Student: The target is a DinB family protein from Gemmatimonadota, and the binder is a 70-residue miniprotein.
Target sequence: MPTATPRAERRWRAAVDEHQAALAAYLEAAERLPDEAWTRPWAPGKWTPAVITEHLAMTYRALVQEVRGGPGMKLKLTPLRRGLLKLLLLPHMLFHRTFPRGALAPREVRPESDGLPREQALAELRVLGEEFEREVERARAGGRRHVTHPYFGSIDLARGMRFAAVHIEHHTRQIASLR
Starting binder: MGAIEEAFDALWDALVNSESDDEESLEAIEEALFDFVSAYLDAIRNAGTGDEESERAVQPAQYLLENGYF

Tutor: Structures and binding effects alike come from computation: a modelled interface score, not a laboratory measurement, stands behind every outcome here.

Student: The first mutant makes two replacements in the binder's helix 2, leucine 26 to lysine and glutamate 30 to tryptophan. Would you expect the pair to loosen this binder's hold on the target?

Tutor: Yes, the pair is predicted to loosen it, so the starting design remains the incumbent. There, the binder's Leu26 only grazes target Lys76 and Leu77, while Glu30 lies against target Arg81. The model settles on no reliable placement for either new side chain. Charge may be part of the problem: the pair removes a negative group near Arg81 and adds a positive one near Lys76. The two effects can't be separated.

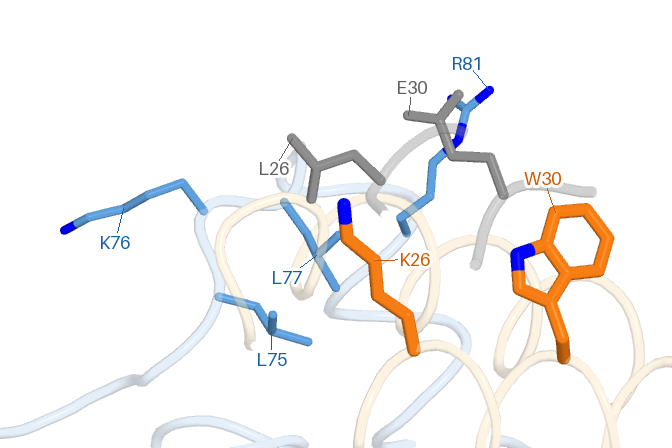
Leucine 26 to lysine and glutamate 30 to tryptophan, laid onto the earlier design's pose near target Leu75, Lys76, Leu77 and Arg81; old side chains are gray, new ones orange and target residues blue. These views use one predicted model apiece and draw its polar contacts as dashes; the description keeps to bonds found in a majority of the models.

Student: Next is aspartate 13 to serine, in helix 1. Rate it: helps, hurts, or neutral?

Tutor: Helps, by prediction, and the serine is carried forward. Neither Asp13 nor Ser13 has a lasting contact with the target, so the benefit isn't direct. The whole pose shifts instead. The binder's Glu5 gains a hydrogen bond to target Thr98, and Asp9 gains packing on target Arg101 and a hydrogen bond to its backbone. In exchange, Leu11 leaves target Leu85, and Trp12 leaves target Phe99 and Ala103. The contacts don't show why the trade pays.

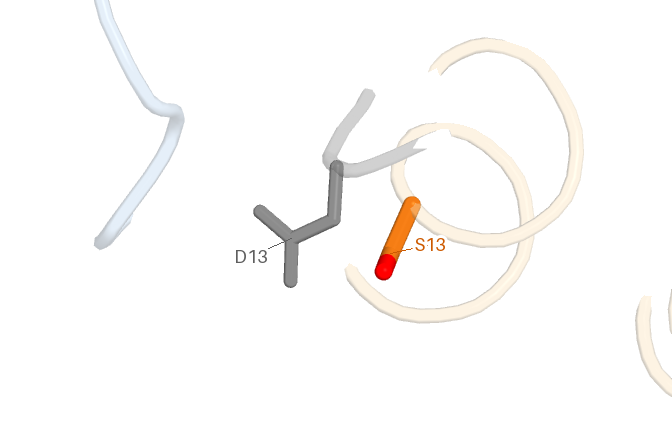
Aspartate 13 to serine, with no target residue close enough to be drawn.

Student: Now a double mutant: phenylalanine 8 to valine in helix 1, and asparagine 67 to methionine in helix 3. Would this be a gain or a loss for binding to the target?

Tutor: A loss, and a large one in the predictions; the incumbent stays. The binder's Phe8 nestles among target Leu89, His92, Met93, Thr98, Phe99 and Pro100, whereas Asn67 merely brushes target Arg11. Neither new residue gets a dependable modelled position. Valine is smaller and not aromatic, so it probably fills that greasy site poorly, though the methionine may share the blame.

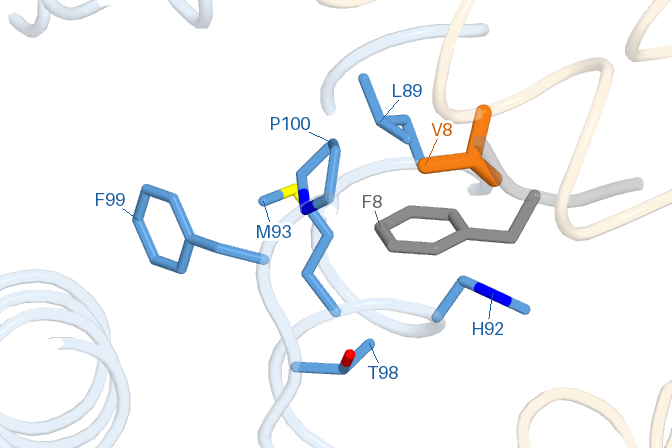
Phenylalanine 8 to valine, near target Leu89, His92, Met93, Thr98, Phe99 and Pro100.

Student: Proline 60 to tyrosine puts an aromatic ring in helix 3. Would you expect it to loosen this binder's hold on the target?

Tutor: No, it is predicted to tighten it greatly, and Tyr60 joins the incumbent. Pro60 touches only target Phe95. Tyr60 covers target Pro91, His92, Phe95 and His96, and its side chain hydrogen-bonds to the backbone of His92. The likely reason is that tyrosine offers both a broad aromatic face and a polar hydroxyl. Elsewhere, the binder's Ser25 picks up a hydrogen bond to target Arg81.

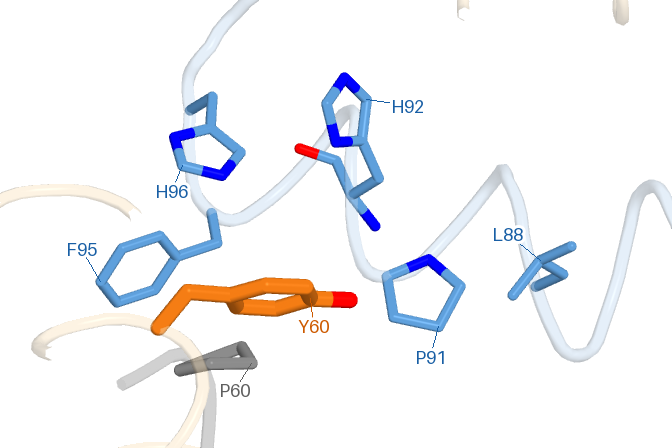
Proline 60 to tyrosine, near target Leu88, Pro91, His92, Phe95 and His96.

Student: The next mutant pairs methionine 1 to leucine, at the chain's start, with phenylalanine 36 to serine in helix 2. Rate it: helps, hurts, or neutral?

Tutor: Hurts, and badly, according to the model, so the incumbent is unchanged. The binder's Phe36 sits on target Leu88, Leu89 and His92; Ser36 holds onto none of them. A small polar side chain is presumably a poor substitute for a large aromatic one here. Met1 has no steady contact and Leu1 only skims target Arg101, but the pair was scored together, so the share of each is unproven.

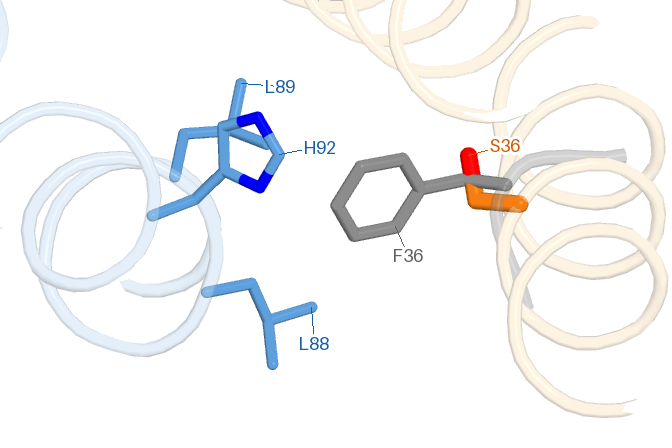
Phenylalanine 36 to serine, near target Leu88, Leu89 and His92.

Student: Back to helix 2 for leucine 26 to phenylalanine. Would it be a gain or a loss for binding to the target?

Tutor: Neither one: predicted binding is about the same, and the incumbent keeps Leu26. Leu26 lightly touches target Leu80, and the larger Phe26 packs against it properly. Meanwhile the binder's Ser25 loses its hydrogen bond to target Arg81. The two changes may roughly cancel.

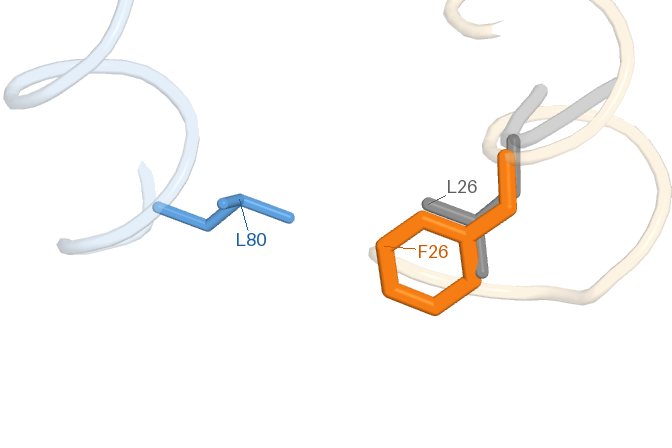
Leucine 26 to phenylalanine, near target Leu80.

Student: Further along helix 2, consider tyrosine 40 to alanine. Would you expect it to loosen this binder's hold on the target?

Tutor: Yes, the prediction is a looser hold, and Tyr40 stays. It packs on target His92 and hydrogen-bonds to both His92 and His96. Ala40 keeps no steady contact, plausibly because it has neither the ring nor the hydroxyl.

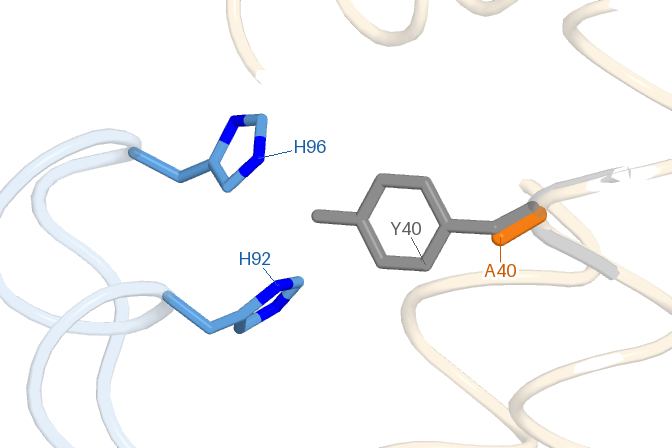
Tyrosine 40 to alanine, near target His92 and His96.

Student: Another double mutant: methionine 1 to glycine, and leucine 33 to valine in helix 2. Rate it: helps, hurts, or neutral?

Tutor: Helps, in the model's ranking, and both replacements enter the incumbent. Residue 1 has no steady contact before or after. Leu33 scarcely meets target Leu88, while Val33 packs on it, perhaps because its smaller side chain fits better there. Yet other contacts vanish: the binder's Trp12 with target Phe152, Leu15 with Leu89, and Ser25 with Arg81. The contacts don't fully explain the gain, nor say which replacement earns it.

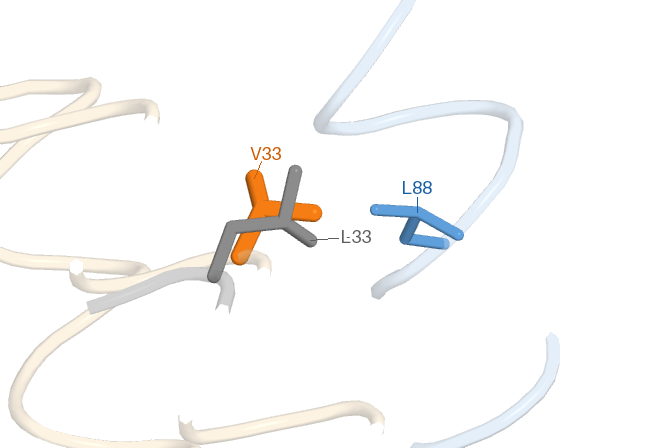
Leucine 33 to valine, near target Leu88.

Student: In helix 3, next to Tyr60, glutamine 59 becomes glutamate. Would glutamine 59 to glutamate be a gain or a loss for binding to the target?

Tutor: Neither one; the predicted score hardly moves, and Gln59 is kept. Both side chains pack on target Phe95. They are similar in size, so the added negative charge seems to matter little here.

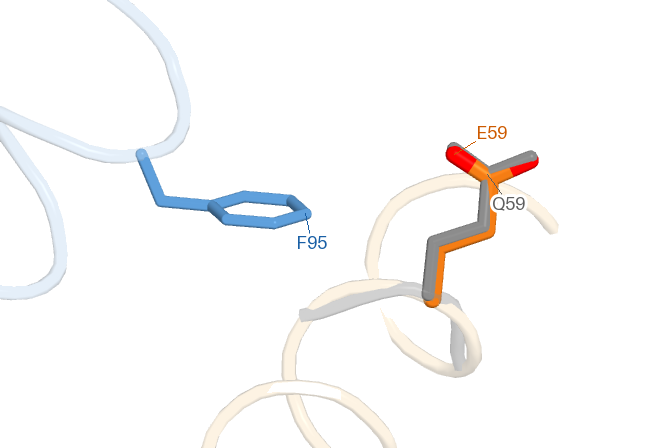
Glutamine 59 to glutamate, near target Phe95.

Student: Take leucine 15 to glutamine, in helix 1. Would you expect it to loosen this binder's hold on the target?

Tutor: Yes, by a wide margin in the predictions, so Leu15 stays. It packs on target Arg81, Leu84 and Leu85, and its backbone hydrogen-bonds to Arg81. Gln15 keeps that bond and both leucines but no longer packs on Arg81. Nearby, the binder's Trp12 loses target Met93, Val16 loses Leu85, and Ala14's backbone bond to Arg81 goes. New contacts, Trp12 with target Phe152 and Asn67 with Arg11, don't make up for it. A polar side chain probably suits this leucine-lined spot poorly.

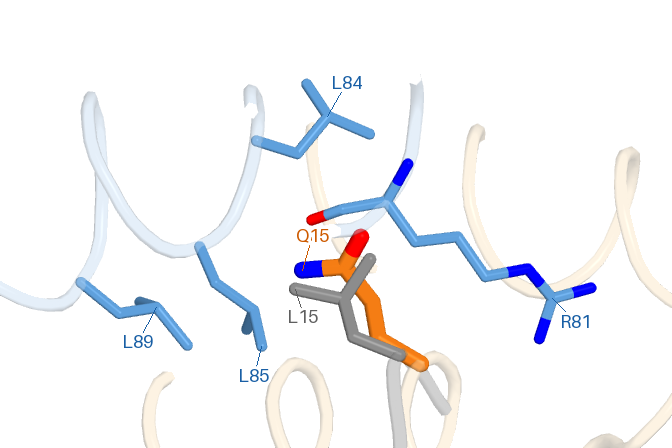
Leucine 15 to glutamine, near target Arg81, Leu84, Leu85 and Leu89.

Student: Then leucine 15 to glutamate, combined with tyrosine 60 to tryptophan. Rate the pair: helps, hurts, or neutral?

Tutor: Hurts, with a large predicted drop; the incumbent survives. Glu15 keeps all of Leu15's listed contacts, so contact alone doesn't explain the result, though a charge beside target leucines is a likely cost. Trp60 retains target Phe95 and His96 but gives up Pro91, His92 and the hydrogen bond to the His92 backbone. Since the two came together, tryptophan at 60 isn't judged on its own.

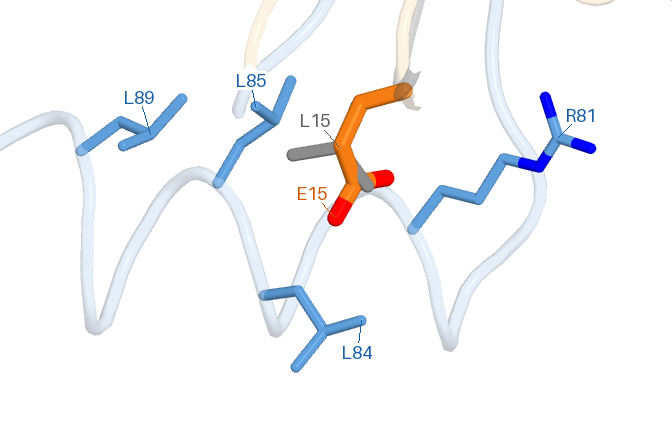
Leucine 15 to glutamate, near target Arg81, Leu84, Leu85 and Leu89.

Student: Near the start of helix 1, glutamate 5 to threonine removes a charge. Would it be a gain or a loss for binding to the target?

Tutor: Neither one, as far as the model can tell, and Glu5 remains. Glu5 packs on target Arg101 and forms a salt bridge with it; Thr5 just grazes it. The binder's Asp9 also forms a salt bridge with Arg101, which may cushion the loss.

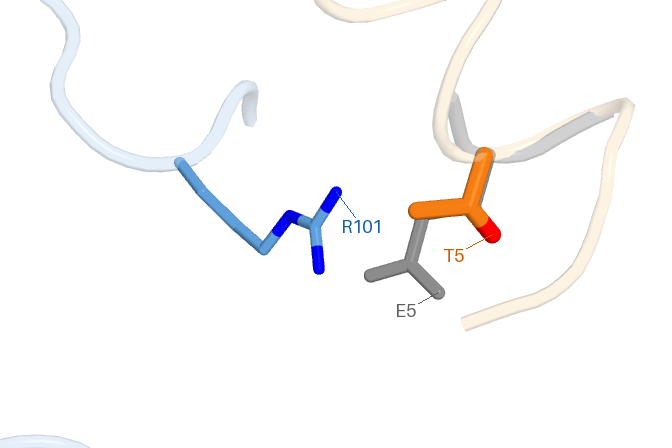
Glutamate 5 to threonine, near target Arg101.

Student: Position 59 again, this time glutamine 59 to methionine. Would you expect it to loosen this binder's hold on the target?

Tutor: No, the predicted hold is essentially unchanged, and the incumbent keeps Gln59. Met59 packs on target Phe95 just as Gln59 does. With Glu59 also neutral, this edge contact appears indifferent to polarity.

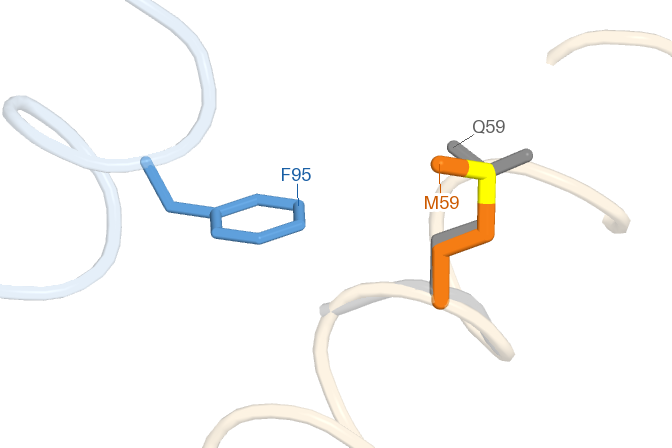
Glutamine 59 to methionine, near target Phe95.

Student: In the loop after helix 1, serine 18 to glycine. Rate it: helps, hurts, or neutral?

Tutor: Neutral in the predictions, so Ser18 stays. Its backbone hydrogen bond to target Arg81 disappears, and Gly18 only skirts Lys76, Leu77 and Arg81. The binder's Trp12 regains target Phe152. Other backbone bonds to Arg81, from residues 14, 15 and 20, may be enough.

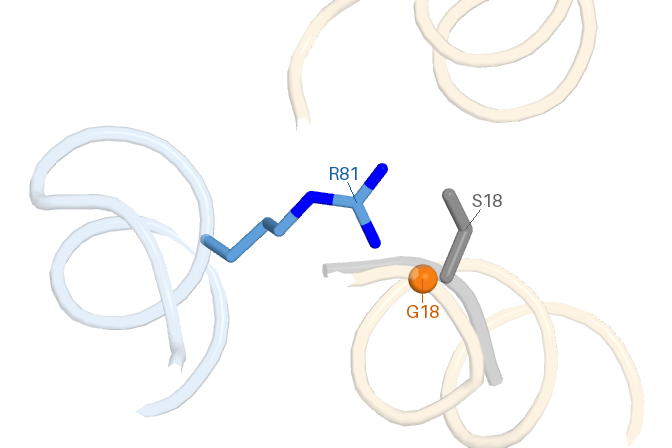
Serine 18 to glycine, near target Arg81.

Student: Two at once: serine 20 to threonine in that loop, and aspartate 42 to asparagine in helix 2. Would this mutant be a gain or a loss for binding to the target?

Tutor: Neither one, by prediction, and the incumbent holds. Residue 20 bonds to target Arg81 through its backbone, which the new side chain leaves intact. Residue 42 has no steady target contact in either form.

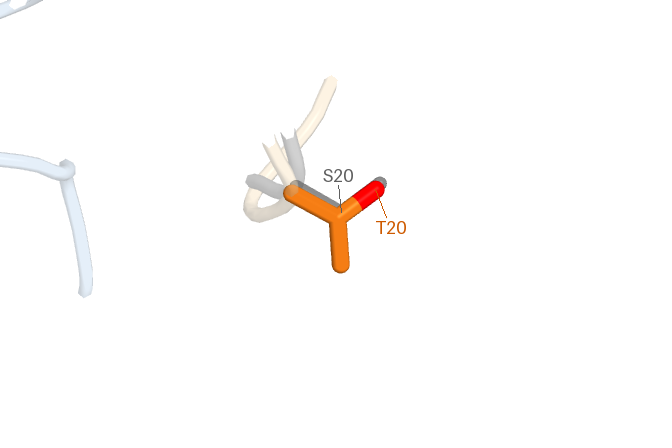
Serine 20 to threonine, with no target residue close enough to be drawn.

Student: In helix 1, glutamate 6 to tyrosine swaps a charge for a ring. Would you expect it to loosen this binder's hold on the target?

Tutor: No, the modelled hold is about the same, and Glu6 stays. Either side chain only brushes target Arg101, so there is probably little here to win or lose.

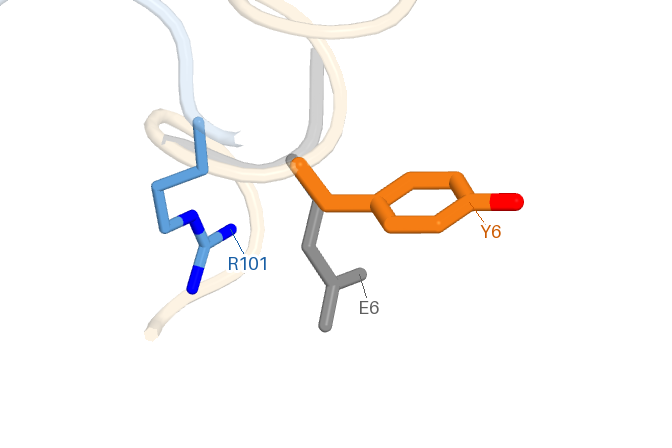
Glutamate 6 to tyrosine, near target Arg101.

Student: Isoleucine 4 to glycine, also in helix 1, strips away a whole side chain. Rate it: helps, hurts, or neutral?

Tutor: Hurts, and severely in the predictions, so Ile4 stays. Yet Ile4 barely meets target His92. Gly4 loses that touch, and the binder's Tyr60 lets go of target His96. Such small changes don't explain so large a drop.

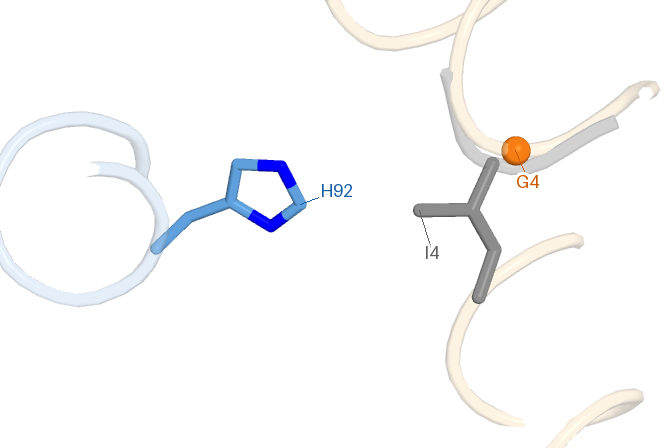
Isoleucine 4 to glycine, near target His92.

Student: Which design is the overall best?

Tutor: The incumbent carrying glycine 1, serine 13, valine 33 and tyrosine 60, predicted to bind far better than the starting design.
Best binder: GGAIEEAFDALWSALVNSESDDEESLEAIEEAVFDFVSAYLDAIRNAGTGDEESERAVQYAQYLLENGYF

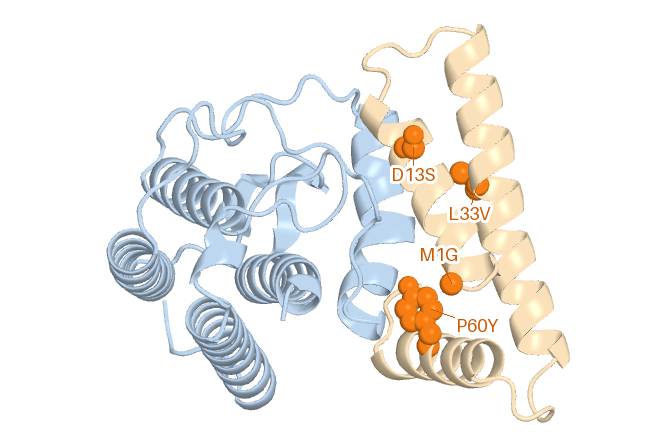
The whole final complex, with the target pale blue, the binder pale orange and the side chains that differ from the start shown as orange spheres.

Student: So what does this target want from a binder?

Tutor: The predictions favor a greasy, largely aromatic face with a few well-placed polar groups. Tyrosine at 60 has the clearest support, covering target Pro91, His92, Phe95 and His96 while bonding to the His92 backbone. Tyrosine at 40 also deserves keeping, for its ring and its bonds to both histidines. Leucine at 15 should stay greasy: glutamine alone is costly, and glutamate fares badly too, though alongside tryptophan 60. Large aromatics look best at 8 and 36, with some doubt because their replacements were tested in pairs. Valine at 33 is reasonable, but it came with glycine 1.

Acidic residues suit target Arg101, with Asp9 in place, though Glu5 proves dispensable. Backbone bonds from the loop after helix 1 suit Arg81, and no single side chain at 18 or 20 seems essential. Positions 6, 26 and 59 tolerate the single replacements tried, so they offer freedom for other design needs. What to avoid is polar or shrunken side chains at the central greasy positions, and glycine at 4, even though the contacts there don't say why.